# Reading a minibinder interface on the phosphatase KdsC

The surface this binder covered on KdsC, a bacterial 3-deoxy-D-manno-octulosonate 8-phosphate phosphatase, was a patchwork of helices, loops, a strand and the chain's C-terminal tail. It mixed hydrophobic side chains with charged ones and exposed backbone. The 83-residue minibinder lay across it using its first and third helices.

Target sequence: MRSIKHNDTSANSALRRRARKIRIVLMDVDGVLTDGKIVVCAEDGGGMADIKLFHAHDGVGLKLAKQMGLVTGVISGRRSPATAKRAIELGMDFVLQGQENKLSAYEQVLKQTGATDEQVCYIGDDLPDLPILRRVGLAVSVPNAALEVKKSAHYITDRLGGEAAVREVIEMILKAKGQWREAVGTFMIGAE

Starting binder: RERVIFARILLDRIIRLARRAARILGPEEAAEVSPYLLQMLIAIIIFLLRDDDNDADYNKFLFEFNKAEREIFRIIRRRLRRR

Every structure and binding change here came from a prediction model's assessment of each variant's interface, not from measurement. A script chose the replacements, all in the binder, and each trial was built on and compared with the best design so far.

## Trial 1: Positions 10, 13, 20 and 83

Leu10 to Glu, Arg13 to Lys, Arg20 to Gln and Arg83 to Val together weakened predicted binding. Leu10 had packed against the target's Ile88, which glutamate only grazed. Lys13 kept the hydrogen bond to that residue's backbone, but the shorter Gln20 lost arginine's bonds to the target's Gln67 and Thr186 backbone. Position 83 made no lasting contact either way. The losses at 10 and 20 were both plausible causes.

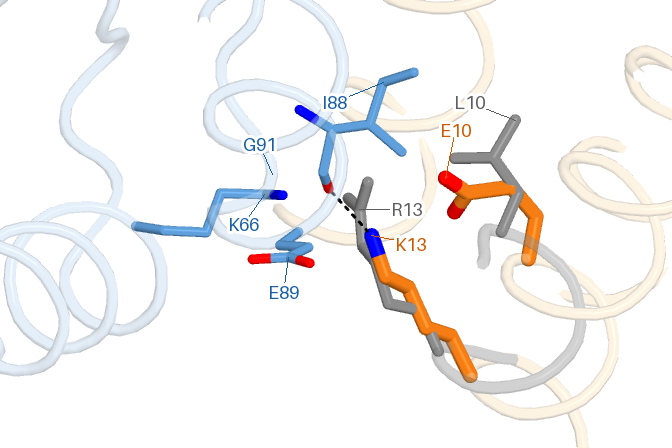
Arg13 to Lys and Leu10 to Glu near the target's Lys66, Ile88 and Glu89, with old side chains gray, new ones orange and target residues blue. Only one of the repeated predictions is pictured each time, with dashes for its possible hydrogen bonds; the text goes by what most predictions agree on, which may be fewer bonds.

## Trial 2: Positions 6, 23, 73 and 77

The set of Phe6 to Leu, Arg23 to Leu, Phe73 to Leu and Arg77 to Lys was disfavored by the calculation. Leu6 still reached the target's Ile88 but not Ala84, Leu23 could not hydrogen-bond to its Gly190 backbone, and Leu73 only brushed its Gln67. Lys77 left the target's Gln67 and Met68 for Glu182, so keeping a charge did not mean keeping a contact.

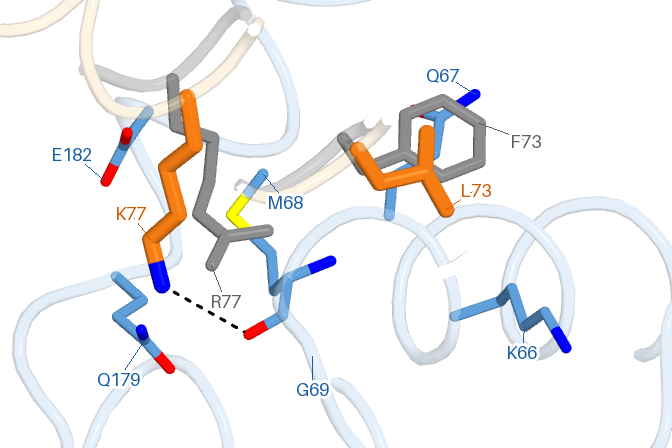
Arg77 to Lys and Phe73 to Leu near the target's Gln67, Met68 and Glu182.

## Trial 3: Position 73

Phe73 to Gln, in the third helix, was predicted to impair binding. Both side chains lay against the target's Gln67, but the binder's Arg20 lost its hydrogen bond to that residue, and its Asn59 came off the target's Leu96. A flat, rigid ring may have supported this spot better than a flexible amide.

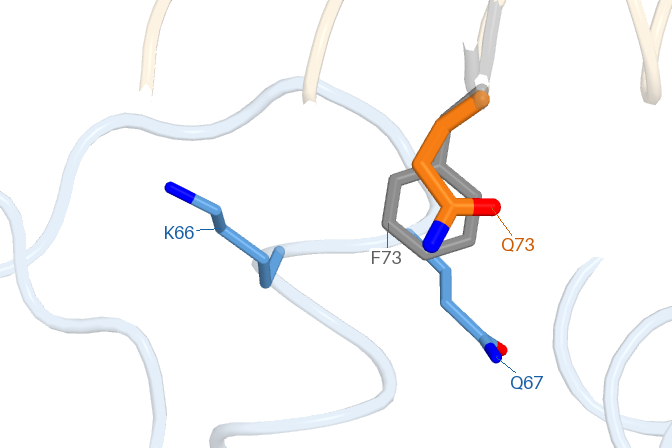
Phe73 to Gln beside the target's Lys66 and Gln67.

## Trial 4: Positions 6, 55, 63 and 83

With Phe6 to Met, Asp55 to Pro, Phe63 to Ala and Arg83 to Asn, predicted binding was weaker. Met6 kept the old contacts and added the target's Lys85, while position 83 stayed uninvolved. Pro55, however, gave up a salt bridge to the target's Arg79, and Ala63 was too small for the patch of target Asp93, Phe94, Gln112 and Thr113 that the ring had covered. Either loss could have mattered.

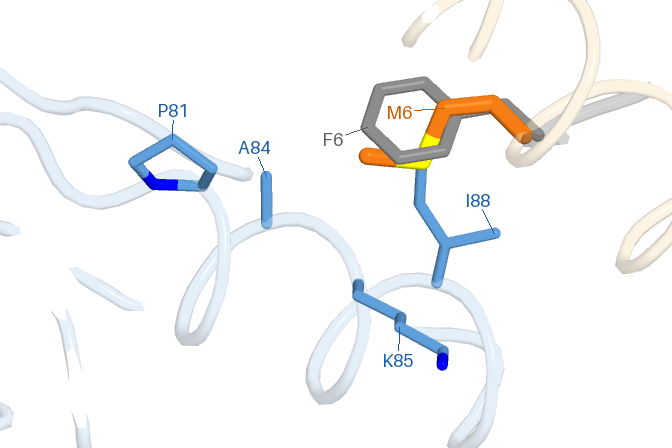
Phe6 to Met near the target's Ala84, Lys85 and Ile88.

## Trial 5: Position 23

Arg23 to Tyr left predicted binding about the same, and was not kept. Arginine had hydrogen-bonded to the target's Gly190 backbone and rested on Glu192. Tyrosine instead packed against the target's Ile189 and Gly190, while the binder's Arg20 gained a bond to the Ile189 backbone. The tail seemed to accept either arrangement.

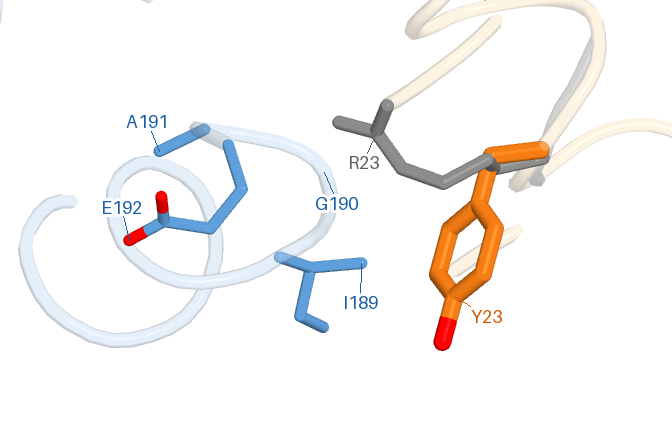
Arg23 to Tyr beside the target's Ile189, Gly190 and Glu192.

## Trial 6: Positions 20, 69, 73 and 77

Arg20 to Asn, Glu69 to Lys, Phe73 to Pro and Arg77 to Met were strongly disfavored by the calculation. The variant could not be placed reliably, so its contacts were unknown. All four original residues had touched the target's Lys66 or Gln67. Reversing a charge beside that lysine and putting proline, a helix breaker, in the third helix were both plausible liabilities.

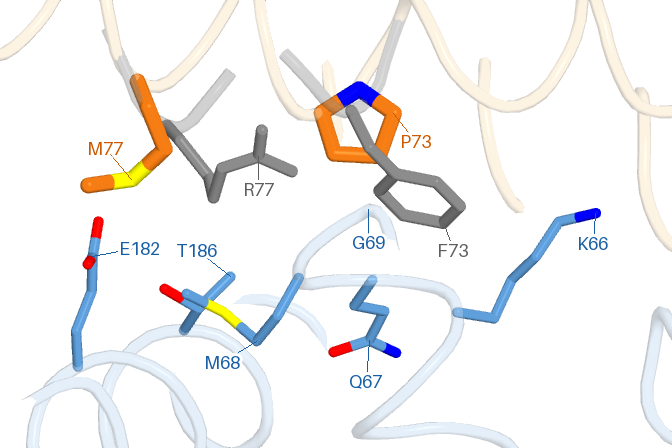
Arg77 to Met and Phe73 to Pro, laid onto the earlier design's pose near the target's Lys66, Gln67 and Met68.

## Trial 7: Positions 6, 63, 69 and 80

Predicted binding was much weaker after Phe6 to Met, Phe63 to Ile, Glu69 to Lys and Leu80 to Ile. Ile80 stayed on the target's Thr186 and Ile189, but Met6 held only its Ile88, and Ile63 only its Phe94 and Gln112. Lys69 abolished the salt bridge to the target's Lys66, and the binder's Asn66 lost its hydrogen bond to the same lysine. Charge reversal and thinner packing may both have contributed.

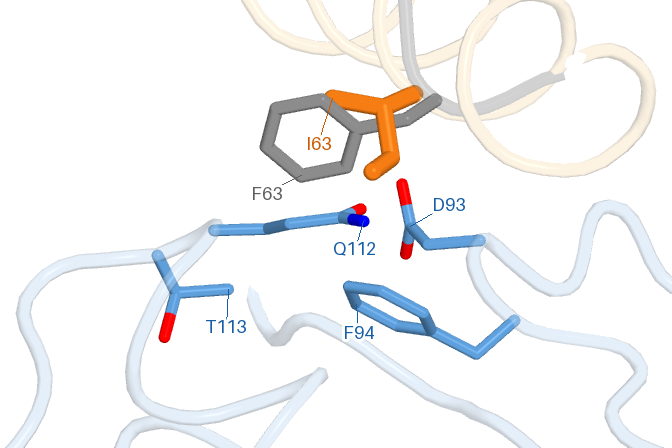
Phe63 to Ile against the target's Asp93, Phe94, Gln112 and Thr113.

## Trial 8: Positions 6, 20, 69 and 70

Combining Phe6 to Val, Arg20 to Gln, Glu69 to Arg and Arg70 to Gln was predicted to impair binding. Val6 fell out of contact, and Gln20 retained only packing against the target's Gly190. Two salt bridges vanished, from binder position 69 to the target's Lys66 and from position 70 to its Asp93. Gln70 removed a positive charge near that lysine and bonded to the backbone of the target's Lys66 and Gly69, apparently without making up the difference.

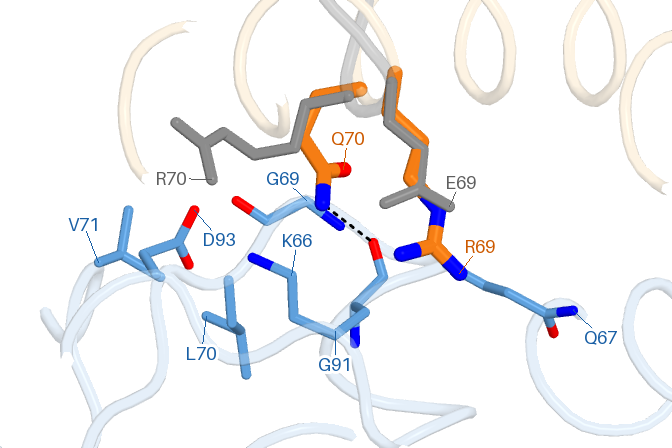
Arg70 to Gln and Glu69 to Arg around the target's Lys66, Gly69 and Asp93.

## Trial 9: Position 66

The calculation was essentially indifferent to Asn66 to Thr, which was not kept. Asparagine had hydrogen-bonded to the target's Lys66 and Met92 backbone. Threonine bonded to the target's Asp93 and, through its own backbone, to Lys66, while still packing against both. One small polar residue appeared able to stand in for another.

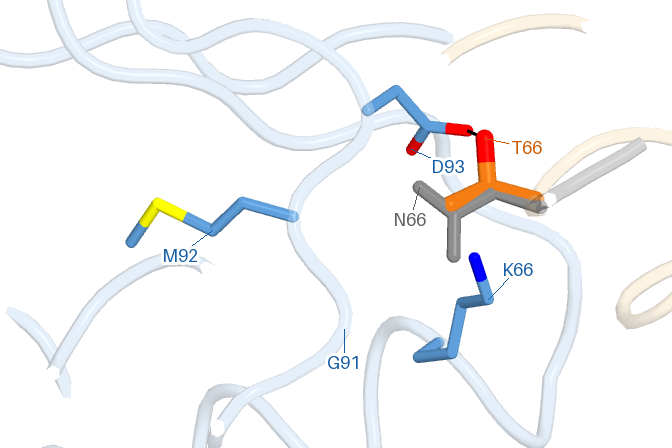
Asn66 to Thr among the target's Lys66, Met92 and Asp93.

## Trial 10: Positions 6, 55, 73 and 77

Phe6 to Leu, Asp55 to Lys, Phe73 to Asp and Arg77 to Gly sharply weakened predicted binding. Leu6 remained well seated, but Lys55 turned the salt bridge with the target's Arg79 into a meeting of positive charges. Asp73 and Gly77 both let go of the target's Gln67, and the binder's Arg20 lost its contacts too. The damage probably came from several places.

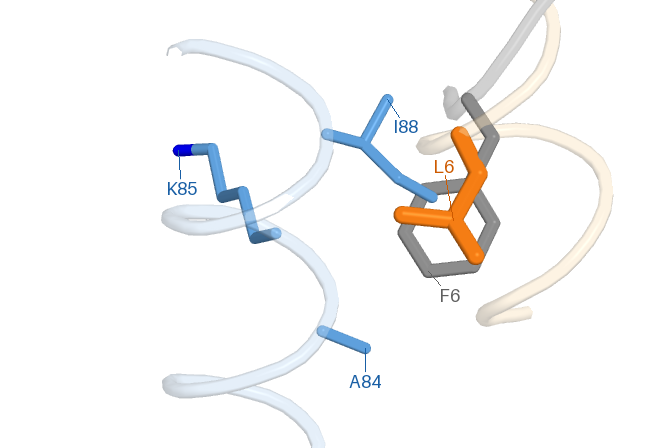
Phe6 to Leu near the target's Ala84, Lys85 and Ile88.

## Trial 11: Position 24

Ile24 to Leu made no appreciable difference to predicted binding and was set aside. Both isomers packed against the target's Ile189, suggesting that this hydrophobic contact was not particular about branching.

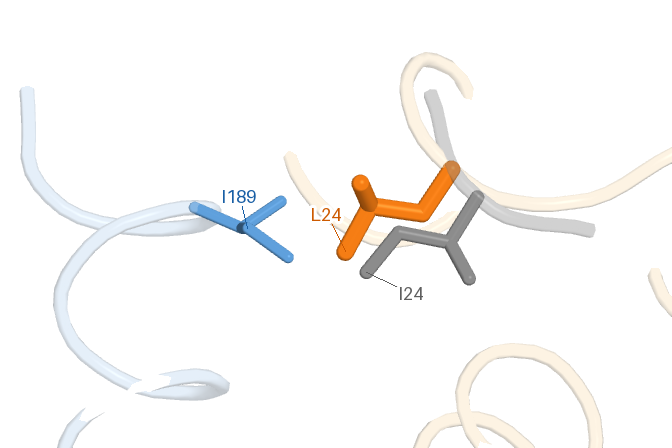
Ile24 to Leu beside the target's Ile189.

## Trial 12: Position 2

After Glu2 to Trp, predicted binding was roughly unchanged, so glutamate stayed. It had only grazed the target's Pro81, whereas tryptophan packed against it. Aromatic rings often pair well with proline, but this contact at the start of the first helix seemed too peripheral to count.

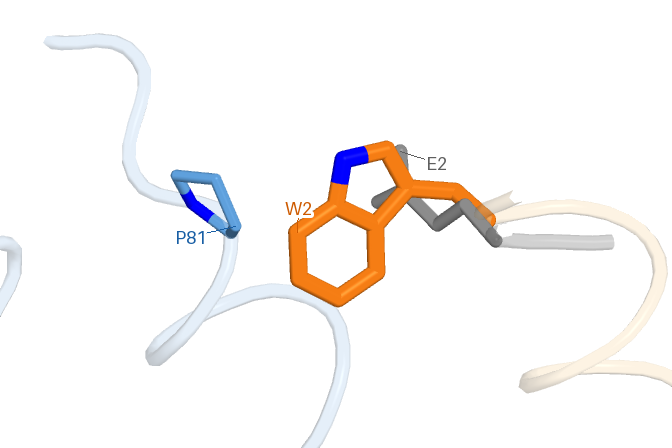
Phe-free end of the first helix, showing Glu2 to Trp beside the target's Pro81.

## Trial 13: Position 73

Phe73 to Arg was strongly disfavored by the calculation. Arginine kept the packing against the target's Gln67 and even added a salt bridge to its Glu192. Yet the binder's Arg20 lost contact with the target's Gln67 and Gly190, and its Asn66 no longer packed on the target's Lys66. Another positive charge among the binder's arginines may have unsettled them, outweighing the new bridge.

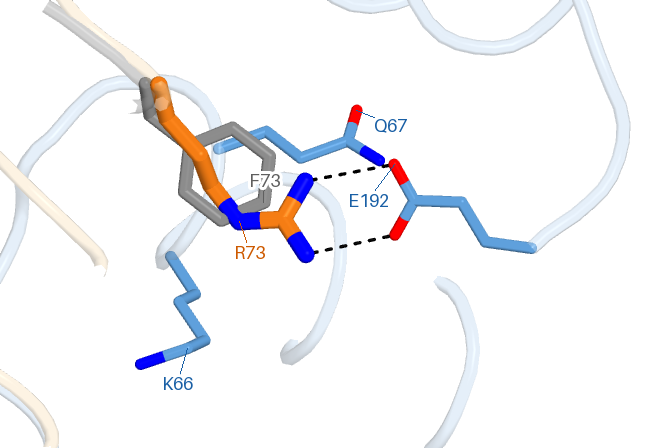
Phe73 to Arg near the target's Lys66, Gln67 and Glu192.

## Trial 14: Position 63

Phe63 to Tyr was predicted to improve binding, and this variant became the best design so far. The ring covered the same target residues as before: Asp93, Phe94, Gln112 and Thr113. A hydroxyl might suit such a partly polar patch, but no new hydrogen bond appeared, and the contacts did not explain the gain.

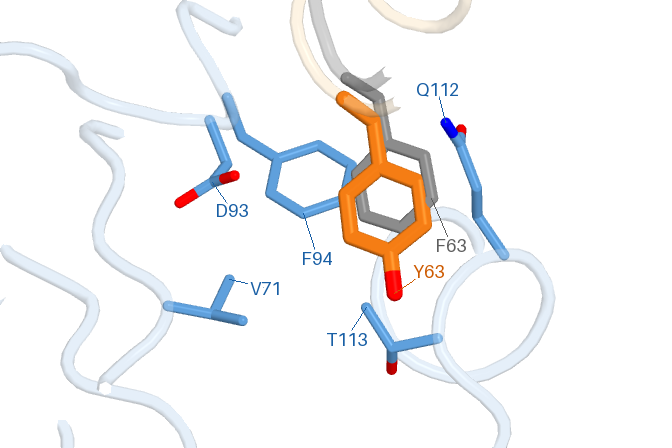
Phe63 to Tyr against the target's Asp93, Phe94, Gln112 and Thr113.

## Trial 15: Positions 5, 6, 59 and 73

Ile5 to Glu, Phe6 to Thr, Asn59 to Gln and Phe73 to Tyr gave stronger predicted binding, and all four were carried forward alongside Tyr63. The longer Gln59 kept the hydrogen bond to the target's Val95 backbone, added one to its Asp93 backbone and packed on Leu96. Tyr73 preserved a ring against the target's Gln67, and the binder's Arg20 gained a bond to the target's Phe187 backbone.

Glu5 only brushed the target's Lys85, and Thr6 surrendered most of phenylalanine's packing, so that ring was evidently dispensable here. No single replacement could be credited.

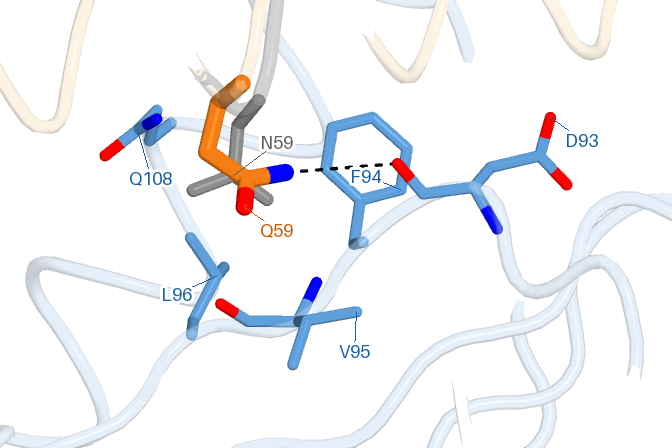
Asn59 to Gln along the target's Asp93, Val95 and Leu96.

## Trial 16: Positions 60, 66, 69 and 81

The calculation disfavored Lys60 to Glu, Asn66 to Thr, Glu69 to Val and Arg81 to Ala. Position 60 stayed marginal, and Thr66 now engaged only the target's Asp93. Val69 lost the salt bridge to the target's Lys66, and Ala81 the one to its Glu182, although the binder's Arg77 took over the latter. Since Thr66 alone had been neutral in an earlier design, the missing glutamate was a reasonable suspect.

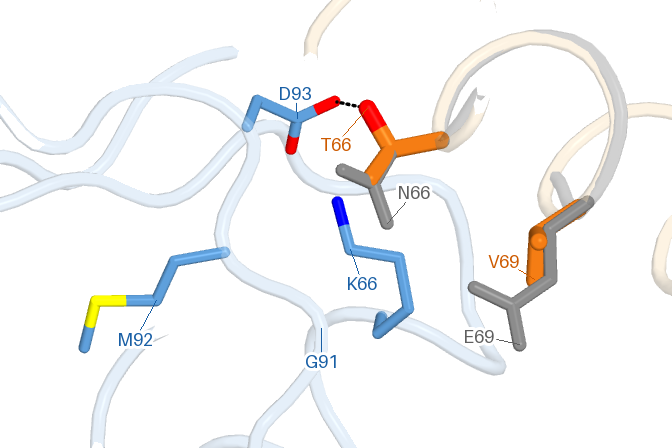
Asn66 to Thr and Glu69 to Val near the target's Lys66, Met92 and Asp93.

## Trial 17: Positions 58, 59, 69 and 77

Tyr58 to Pro, Gln59 to Phe, Glu69 to Lys and Arg77 to Asp were predicted to impair binding severely. The binder shifted on the target. Phe59 traded backbone hydrogen bonds for packing against the target's Ala84, Ile88 and Val95, while the two charge reversals abandoned its Lys66, Gln67 and Met68. Pro58 lost only a glancing contact but may have distorted the helix.

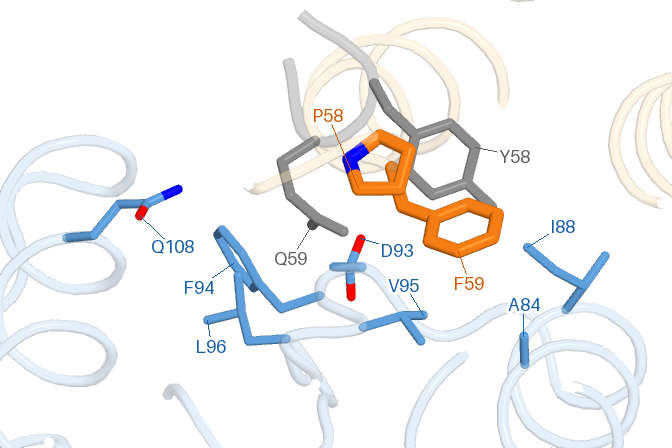
Gln59 to Phe and Tyr58 to Pro near the target's Ala84, Ile88 and Val95.

## Trial 18: Position 40

Met40 to Gly had little effect on predicted binding and was not adopted. Neither residue, in the second helix, made a lasting target contact. A few contacts shifted elsewhere, including a lost bond from the binder's Gln59 to the target's Asp93 backbone, which cautioned against crediting that bond for the gain in trial 15.

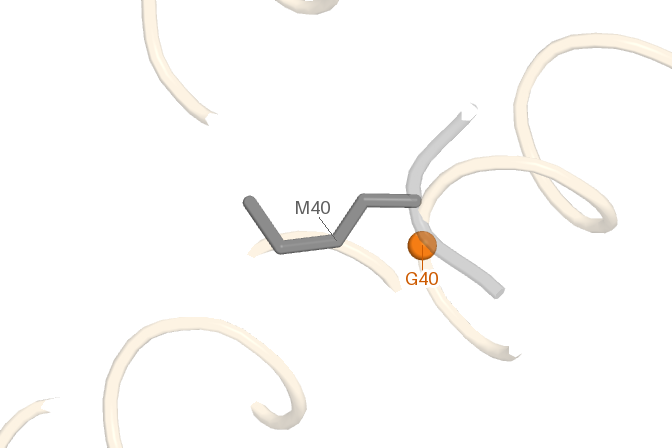
Met40 to Gly, with no target residue close enough to be drawn.

## What this target wants from a binder

The best design overall came from trial 15. It carried Glu5, Thr6, Gln59, Tyr63 and Tyr73, and its interface was confidently modelled, with stronger predicted binding than the start.

Final binder: RERVETARILLDRIIRLARRAARILGPEEAAEVSPYLLQMLIAIIIFLLRDDDNDADYQKFLYEFNKAEREIYRIIRRRLRRR

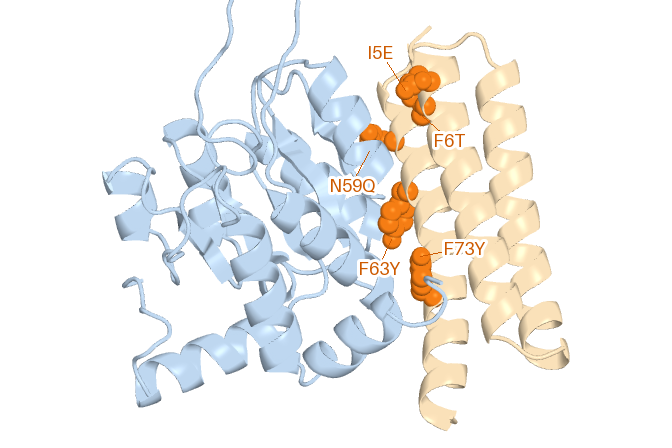
The final complex, with the target pale blue, the binder pale orange and side chains that differ from the start as orange spheres.

The predictions favored two aromatic residues on the third helix: tyrosine at 63, over the target's Asp93, Phe94, Gln112 and Thr113, and phenylalanine or tyrosine at 73, against its Gln67. These were the clearest lessons, because single replacements tested both positions.

The rest of the interface was mostly judged in combinations. The favored designs matched charges, pairing the binder's Asp55, Glu69, Arg70 and Arg81 with the target's Arg79, Lys66, Asp93 and Glu182, respectively. They reached exposed target backbone with arginines at 13, 20 and 77 and an amide at 59. They also kept hydrophobic side chains at 9, 10 and 62 around the target's Ile88, and at 24 and 80 on its Ile189. Binder positions 2, 23, 24, 40 and 66 each tolerated the single replacement tried.

The predictions argued against glutamine or, especially, arginine at 73. Less directly, they argued against losing the ring at 63, putting a positive charge at 55 or 69, replacing Arg20 or Arg77, and placing proline in the third helix.